# Binder edits against a winged helix-turn-helix domain

A lone tyrosine is the only aromatic residue in the binding site of the target, a winged helix-turn-helix domain-containing protein from Eubacteriales. It lies on the helix nearest the N-terminus, and the site extends to the C-terminal helix and tail. The binder was a 91-residue miniprotein with four helices. All structures and outcomes below were computed, and none was measured.

Target sequence: MLNNNDYIILSSVRDKDNNLGLCKARGMTIDSLVDKSKLSTSTVRRSIKKLLDREFIDYGVRQINKNTFYVTEKGLMELKSVSKIIKIKGDNL

Starting binder: SQGGAFLYIAFNEYEDKIAGYKGDAAKALKDFIKDGQEIVSKNPNSKKALRKLKKKVSKVEKKVRKNSKSKLLKKVAKHLLKLVKAVLAAN

Here is the predicted structure of the unmutated complex.
């Protein structure tokens, strides 16, 4: 089961300003996820394992000596379903 | 106790929506979202942190409403204020 930190990490696998995290070619590193989420490295690594197991994220193109991750369509759908629970009506924006 | 995570998700969504906007109102919203992301991730269920966020977003919403011609920026600011209030009320 996903907890609060897992959802924070899942929603953090994106950086629109740098065009990262939304496709295989432009994955985000763990260091980037730690910087964005402000959660500990060990917490981020645990959440990454859960998110990989559920196919909400996947490995992106490797940087030199670093794995990267991007959010899958399944992961985006999970974020959308969670957003509906909190009734964010921003779709009309 | 999921209010903090939902707020963080919303902050990321609105950050994406306003990423291309410039000017003082957009900067105020972007700065608030960055502060809010940090506060929420470090203090996900803190009522004190949520009250701090409410004060911040109230000021930012007023600034955007008064100083921006952008319908989108005004809507984002208003929705962020409503969301923070709702999460605070639920905690």
């Amino acid at each position: 089961m996903l907890n609060n930190n897992d959802y924070i990490i899942l929603s953090s696998v994106r950086d629109k300003d740098n065009n990262l995290g939304l496709c295989k070619a432009r994955g985000m590193t763990i260091d980037s996820l730690v910087d964005k989420s402000k959660l500990s490295t060990s917490t981020v690594r645990r959440s990454i394992k859960k998110l990989l197991d559920r196919e909400f994220i996947d490995y992106g193109v490797r940087q030199i000596n670093k794995n990267t991750f991007y959010v899958t369509e399944k992961g985006l759908m999970e974020l959308k379903s969670v957003s509906k629970i909190i009734k964010i009506k921003g779709d009309n924006l | 106790s999921q209010g903090g995570a939902f707020l963080y998700i919303a902050f990321n969504e609105y950050e994406d929506k306003i990423a291309g906007y410039k000017g003082d109102a957009a900067k105020a919203l972007k700065d608030f979202i960055k502060d809010g992301q940090e506060i929420v991730s470090k203090n996900p269920n803190s009522k004190k942190a949520l009250r701090k966020l409410k004060k911040k977003v109230s000021k930012v919403e007023k600034k955007v409403r008064k100083n921006s011609k952008s319908k989108l920026l005004k809507k984002v600011a208003k929705h962020l204020l409503k969301l923070v209030k709702a999460v605070l009320a639920a905690n």

Each mutant was made from, and compared with, the best design so far, called the template. All edits were in the binder.

## Polar residues of helices 1 and 4

The first mutant was Q2N+E13D+I33L+H79Q. Binder Q2 grazed target N4, E13 hydrogen-bonded to target S83, H79 rested against target L93, and I33 had no consistent partner. Predicted affinity was lower. No reliable binding mode emerged, so the loss could not be traced to one edit.

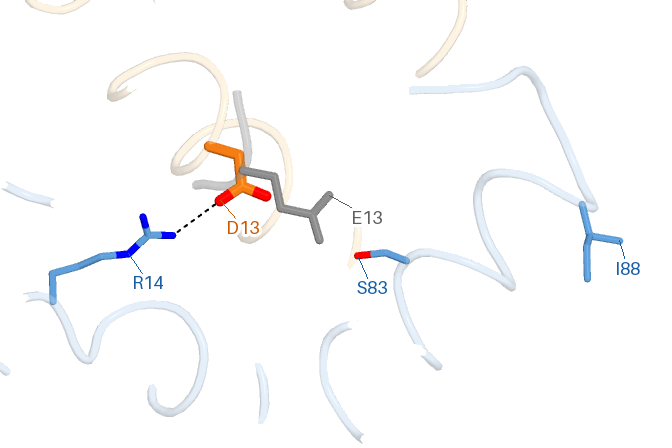
E13D near target R14, S83 and I88, with the old side chain in gray, the new one in orange and target residues in blue. Throughout, dashed lines are the polar contacts of just the one model drawn; the description keeps to bonds found in a majority of the models.

D16E+H79Q changed the same histidine along with D16, which formed a salt bridge with target R14 and touched target K16. This mutant was predicted to bind worse, again with uncertain placement. Both mutants shared H79Q, but neither isolated it.

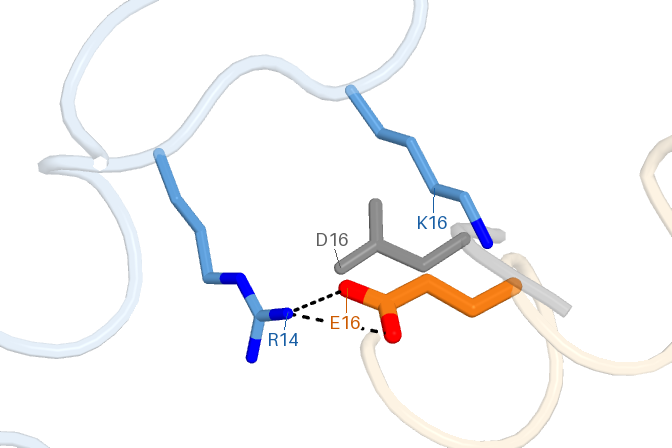
D16E beside target R14 and K16.

## The start of helix 1

A5G removed a methyl group that lay against target N4. Predicted affinity increased greatly, and the mutant became the template. The backbones of binder G5 and G4 now hydrogen-bonded to target N4, and binder Q2 and F6 reached target Y7, although binder Y8 lost its bond to the target K36 backbone. Removing the methyl probably let the helix settle closer.

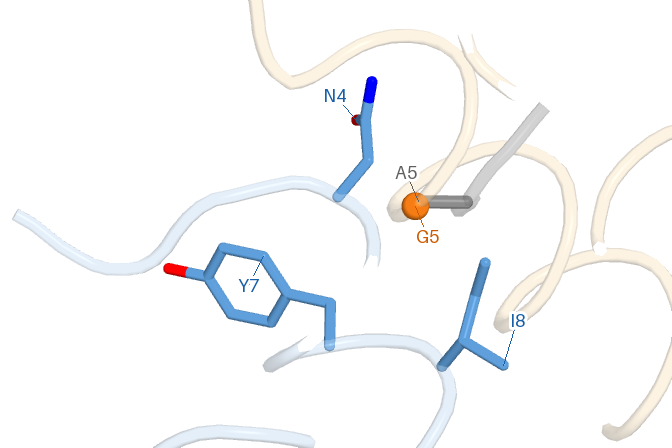
A5G with target N4, Y7 and I8.

Q2S shortened a glutamine that now hydrogen-bonded to the backbone of target L2 and leaned on target Y7. The result was a large predicted loss. Serine only brushed target N4, apparently too short to maintain either interaction.

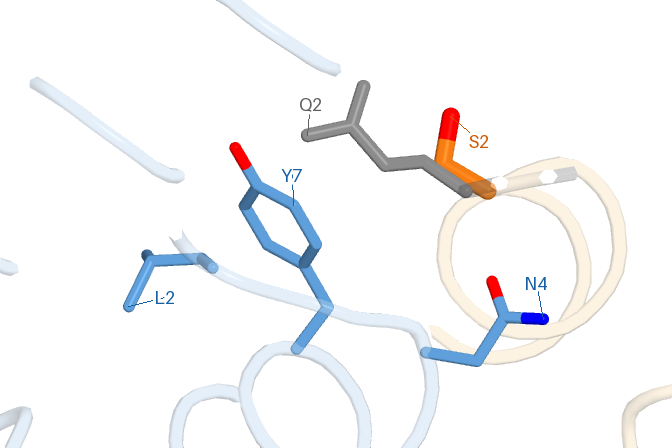
Q2S among target L2, N4 and Y7.

## The hydrophobic face and the helices around it

Y8F+A10D altered binder residues touching target I8 and I86, respectively. The mutant was expected to be a much weaker binder, and it could not be placed reliably. Putting a charge against isoleucine may have been costly, though the missing tyrosine hydroxyl could also have mattered.

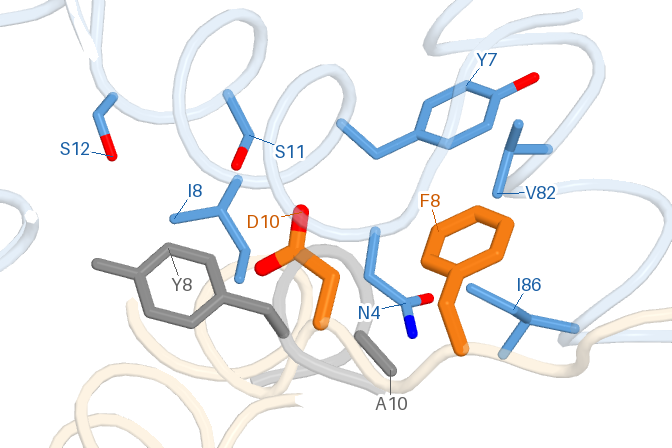
Y8F+A10D overlaid on the template's pose, with target residues including I8, S12 and I86.

In F6Y+H79K, the original phenylalanine sat among target Y7, V82, I85 and I86, and the histidine met target G90. Predicted affinity decreased. K79 formed a salt bridge with target D91, but Y6 lacked the contact with target I85. The binder's G4 bond to target N4 and S41 contact with target I8 also disappeared, suggesting a slightly poorer fit.

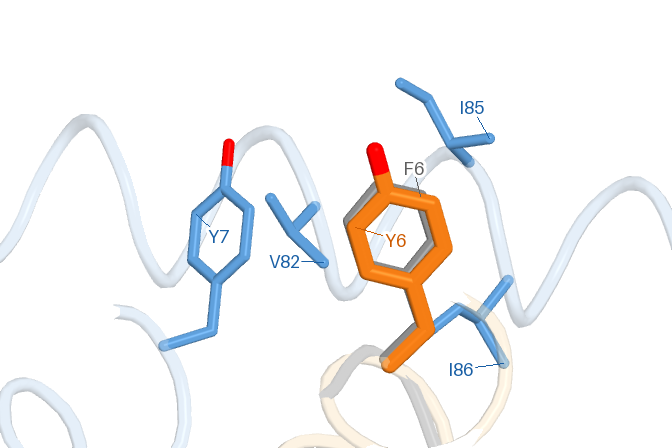
F6Y with target Y7, V82, I85 and I86.

L50Y changed a helix 3 residue with no steady target contact. The mutant was predicted to bind better and was carried forward. The tyrosine did not engage the target either, so the contacts offered no explanation.

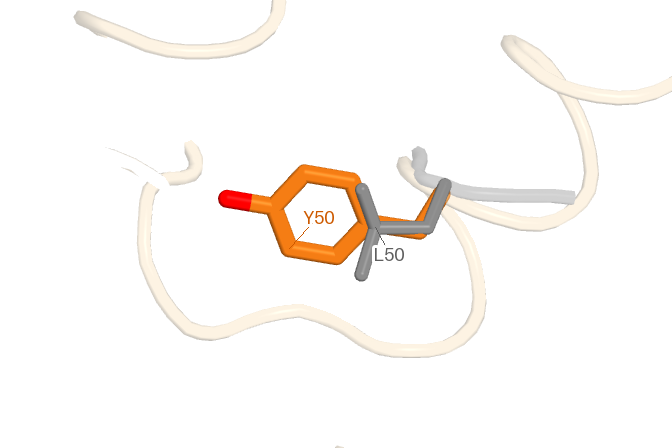
L50Y, with no target residue near enough to be drawn.

A19L+L83M enlarged a helix 1 alanine that had no regular partner and replaced a helix 4 leucine lying against target I86. Predicted affinity was lower. M83 kept that contact, L19 made none, and binder D16 gained a salt bridge with target K16, leaving the decline unexplained.

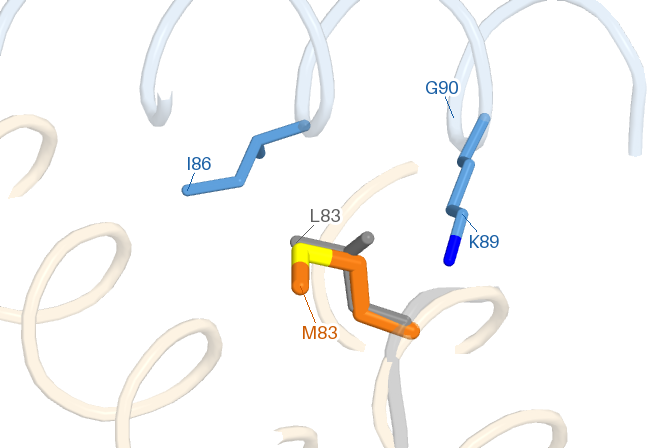
L83M near target I86, K89 and G90.

Y8F+I9L+P44D+H79E changed four interface residues. Y8 touched target I8, I9 met target Y7, L79, V82 and I86, and P44 lay against target N4. H79 contacted target I86 and G90 and hydrogen-bonded to the I86 backbone. A large predicted loss followed, with no dependable pose. Repulsion between E79 and target D91 was one possible cause. Y8F had now appeared in two large losses, though never alone.

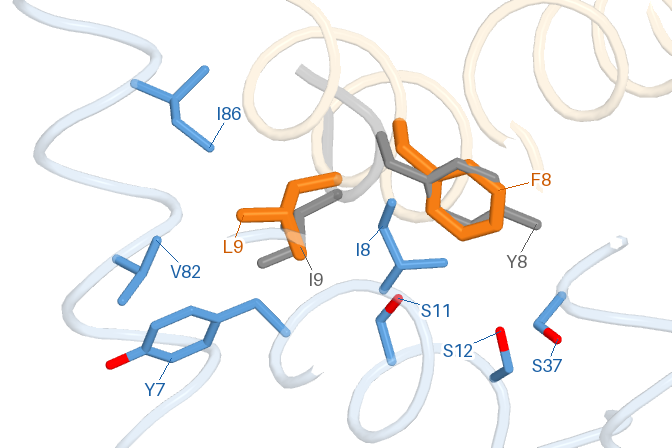
I9L and Y8F with target residues including Y7, I8, S11 and V82.

F6Y+A10P+D16Q+V40T involved F6 in its hydrophobic cluster, A10 against target I86, D16 paired with target R14, and V40 at the fringe of target I8. Predicted affinity decreased sharply, and the binding mode was unresolved. Proline in the middle of helix 1 would break backbone hydrogen bonding, making A10P a plausible but unproven cause.

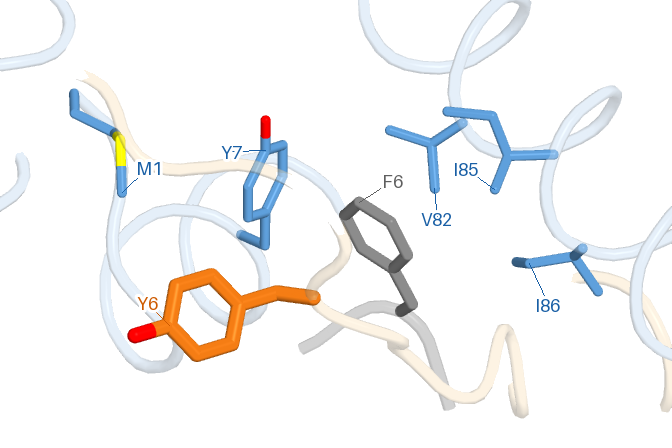
F6Y superimposed on the template's pose, near target Y7, V82, I85 and I86.

## The two ends of the interface

Q2N+H79K+L83M+A86Y edited both ends of the binder. Q2 engaged target L2 and Y7, H79 met target I86 and G90, L83 touched target I86, and A86 scarcely reached target L93. The mutant was expected to be a stronger binder and became the template.

Y86 spread across target I86, K89 and L93, M83 added target K87, and N2 retained target Y7. Binder K79 and K82 formed salt bridges with target D91, and binder E13 formed one with target K87. Binder I9 and A10 lost contact with target I86. The other three edits had each appeared in mutants with lower predicted affinity, which hinted at a contribution from A86Y without isolating it.

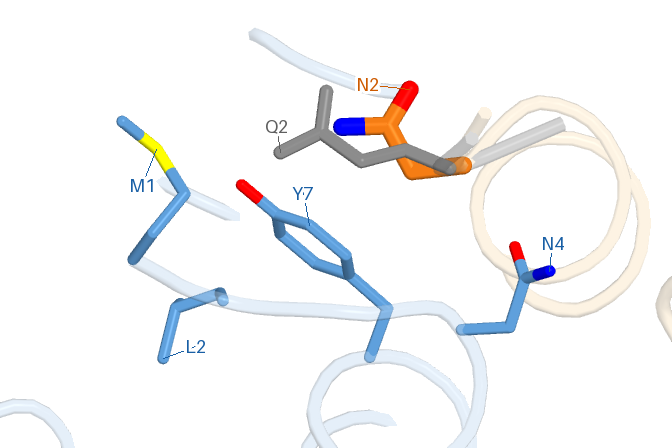
Q2N with target M1, L2, N4 and Y7.

In N2R+G5V+F6P+K85E, the original N2 touched target Y7, G5 bonded to target N4, F6 filled its cluster, and K85 skimmed target L93. The mutant was predicted to bind much worse. R2 reached target Y7 and V82, and V5 met target N4 and Y7, but the backbone bonds from binder positions 1, 4 and 5 to target N4 vanished. P6 kept only target I86, and E85 had no partner. Crowding at position 5 and loss of the aromatic ring probably both contributed.

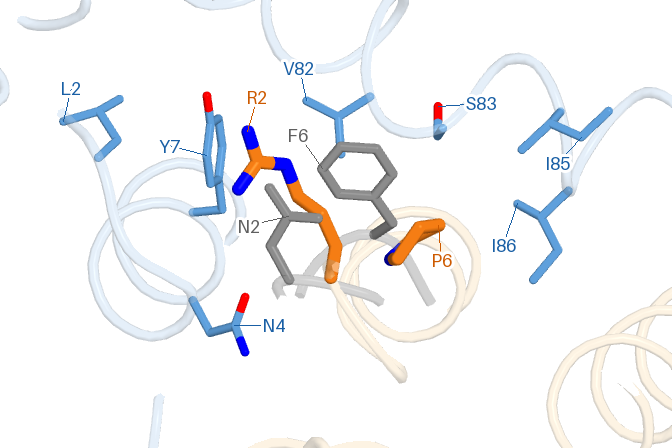
F6P and N2R with target residues including N4, Y7, V82 and I86.

F6Y was then made alone, adding a hydroxyl to the ring that contacted target Y7, V82, I85 and I86. Predicted affinity was essentially unchanged, and the template kept F6. Tyrosine preserved all these contacts, suggesting that either ring suited this surface, at least in this template.

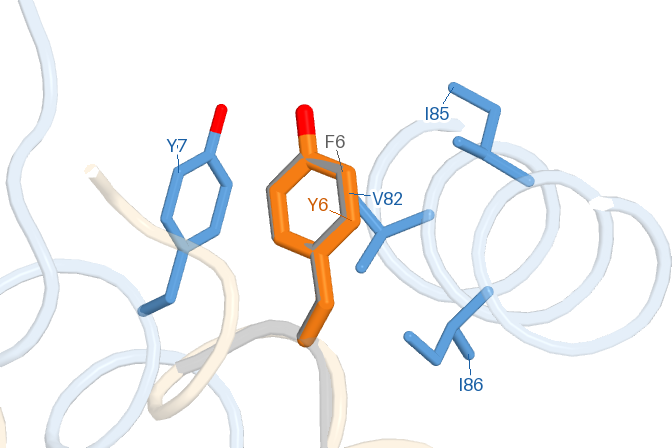
F6Y against target Y7, V82, I85 and I86.

## Helix 4 and the target's C-terminal region

E13Y+D16W+K85V+Y86L replaced three charges and a tyrosine. E13 interacted with target S83 and K87, D16 with target R14 and K16, K85 marginally with target L93, and Y86 with target I86, K89 and L93. Predicted affinity was far lower. The binder shifted, bringing Y13 to target I88, D91 and L93, and W16 to target N18 and N19. V85 and L86 made no steady contact, and binder K79 parted from target D91. The new contacts apparently could not make up for the lost salt bridges and tyrosine.

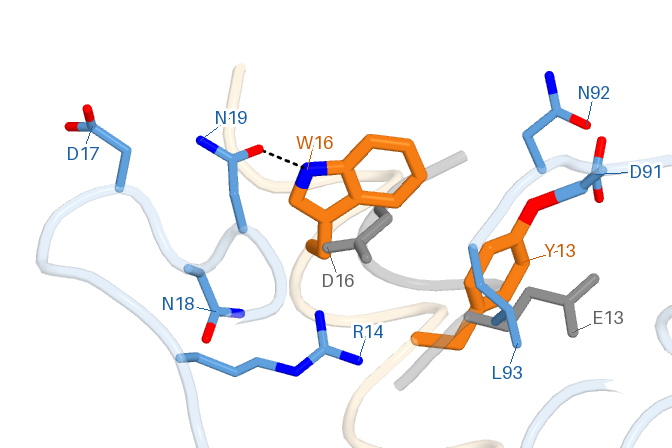
E13Y and D16W with target residues including N18, N19, D91 and L93.

K85F replaced the lysine at the edge of target L93. Predicted affinity stayed about level, and the edit was not kept. Phenylalanine also only grazed that leucine, consistent with a peripheral position, while binder D16 lost its salt bridge with target R14.

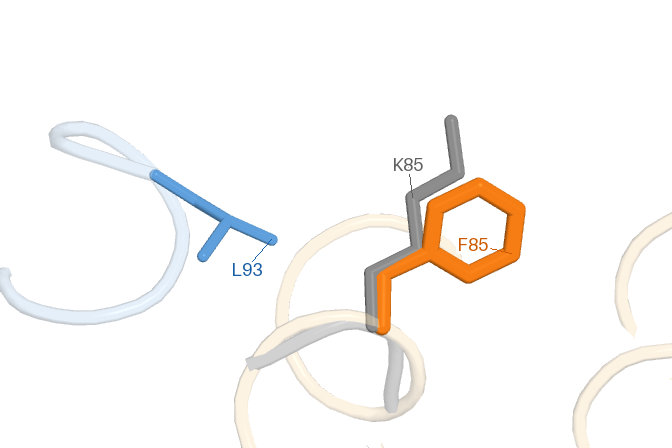
K85F near target L93.

Y86D exchanged the ring covering target I86, K89 and L93 for a small acid. This single edit produced a large predicted loss. Aspartate made only faint contact with target G90, and both binder K79 and K82 lost their salt bridges with target D91. The ring probably supplied nonpolar coverage and steadied the neighbouring charge pairs.

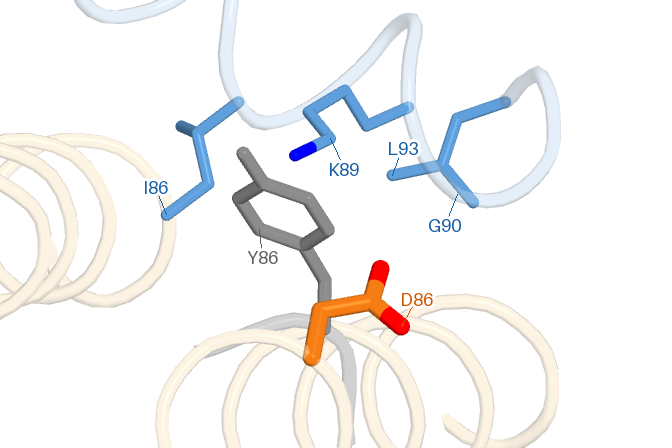
Y86D with target I86, K89, G90 and L93.

## Helix 1 and the end of helix 4

G4P+I9V changed a glycine whose backbone bonded to target N4 and an isoleucine touching target Y7, L79 and V82. Predicted affinity increased, and this mutant became the template. P4 rested against target N4, while V9 kept the isoleucine's partners and added target S11. Binder V40 now met target I8, although binder N2 left target Y7 and binder P44 left target N4. Proline may have stiffened the first helical turn, where it is usually tolerated, or valine may have fitted more closely.

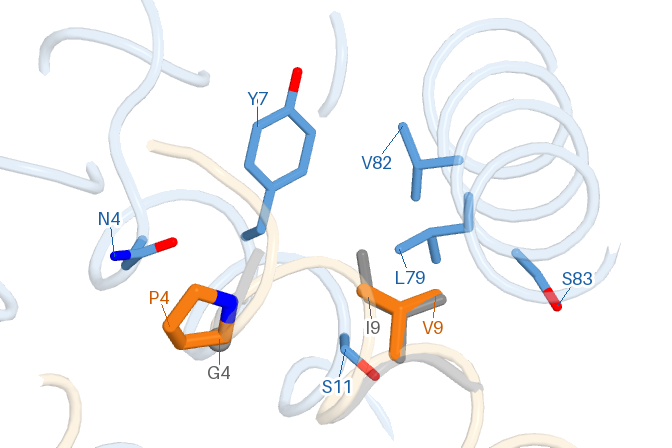
I9V and G4P with target residues including N4, Y7, S11 and V82.

A89M lengthened an alanine that only just reached target L93. The mutant was predicted to bind about as well and was not retained. Methionine made fuller contact with that leucine, but extra coverage of the tail seemed to add little.

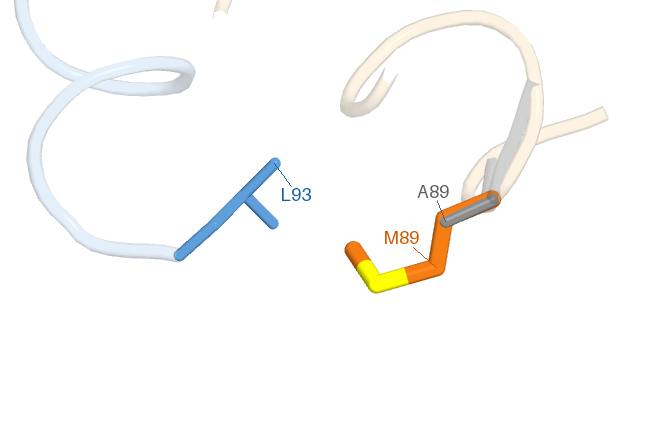
A89M beside target L93.

## What the predictions favor

The best design carried Q2N+G4P+A5G+I9V+L50Y+H79K+L83M+A86Y. It had a confidently modelled interface and was predicted to bind far better than the starting binder.

Final binder: SNGPGFLYVAFNEYEDKIAGYKGDAAKALKDFIKDGQEIVSKNPNSKKAYRKLKKKVSKVEKKVRKNSKSKLLKKVAKKLLKMVKYVLAAN

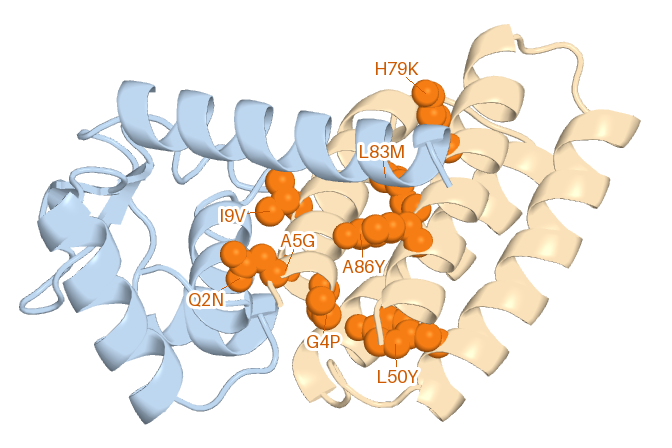
The final complex, with the target in pale blue, the binder in pale orange and side chains that differ from the start as orange spheres.

On helix 1, the predictions favored glycine at position 5, whose backbone bonded to target N4, and an aromatic ring at 6 against target Y7, V82, I85 and I86. Valine at 9 and proline at 4 were favored as a pair. Y8 against target I8, N12 bonded to target S11, and E13 engaging target S83 and K87 remained in the interface, though none was tested alone.

On helix 4, the predictions favored tyrosine at 86 over target I86, K89 and L93, accompanied by methionine at 83 and lysines at 79 and 82 facing target D91. Larger nonpolar residues at 85 or 89 brought no predicted gain.

The clearest choices to avoid were serine at binder position 2, alanine at 5 and aspartate at 86. Valine at 5, proline at 6 or 10, acids at 10 or 79, and bulky aromatics at 13 and 16 were also disfavored, but only in combination with other edits.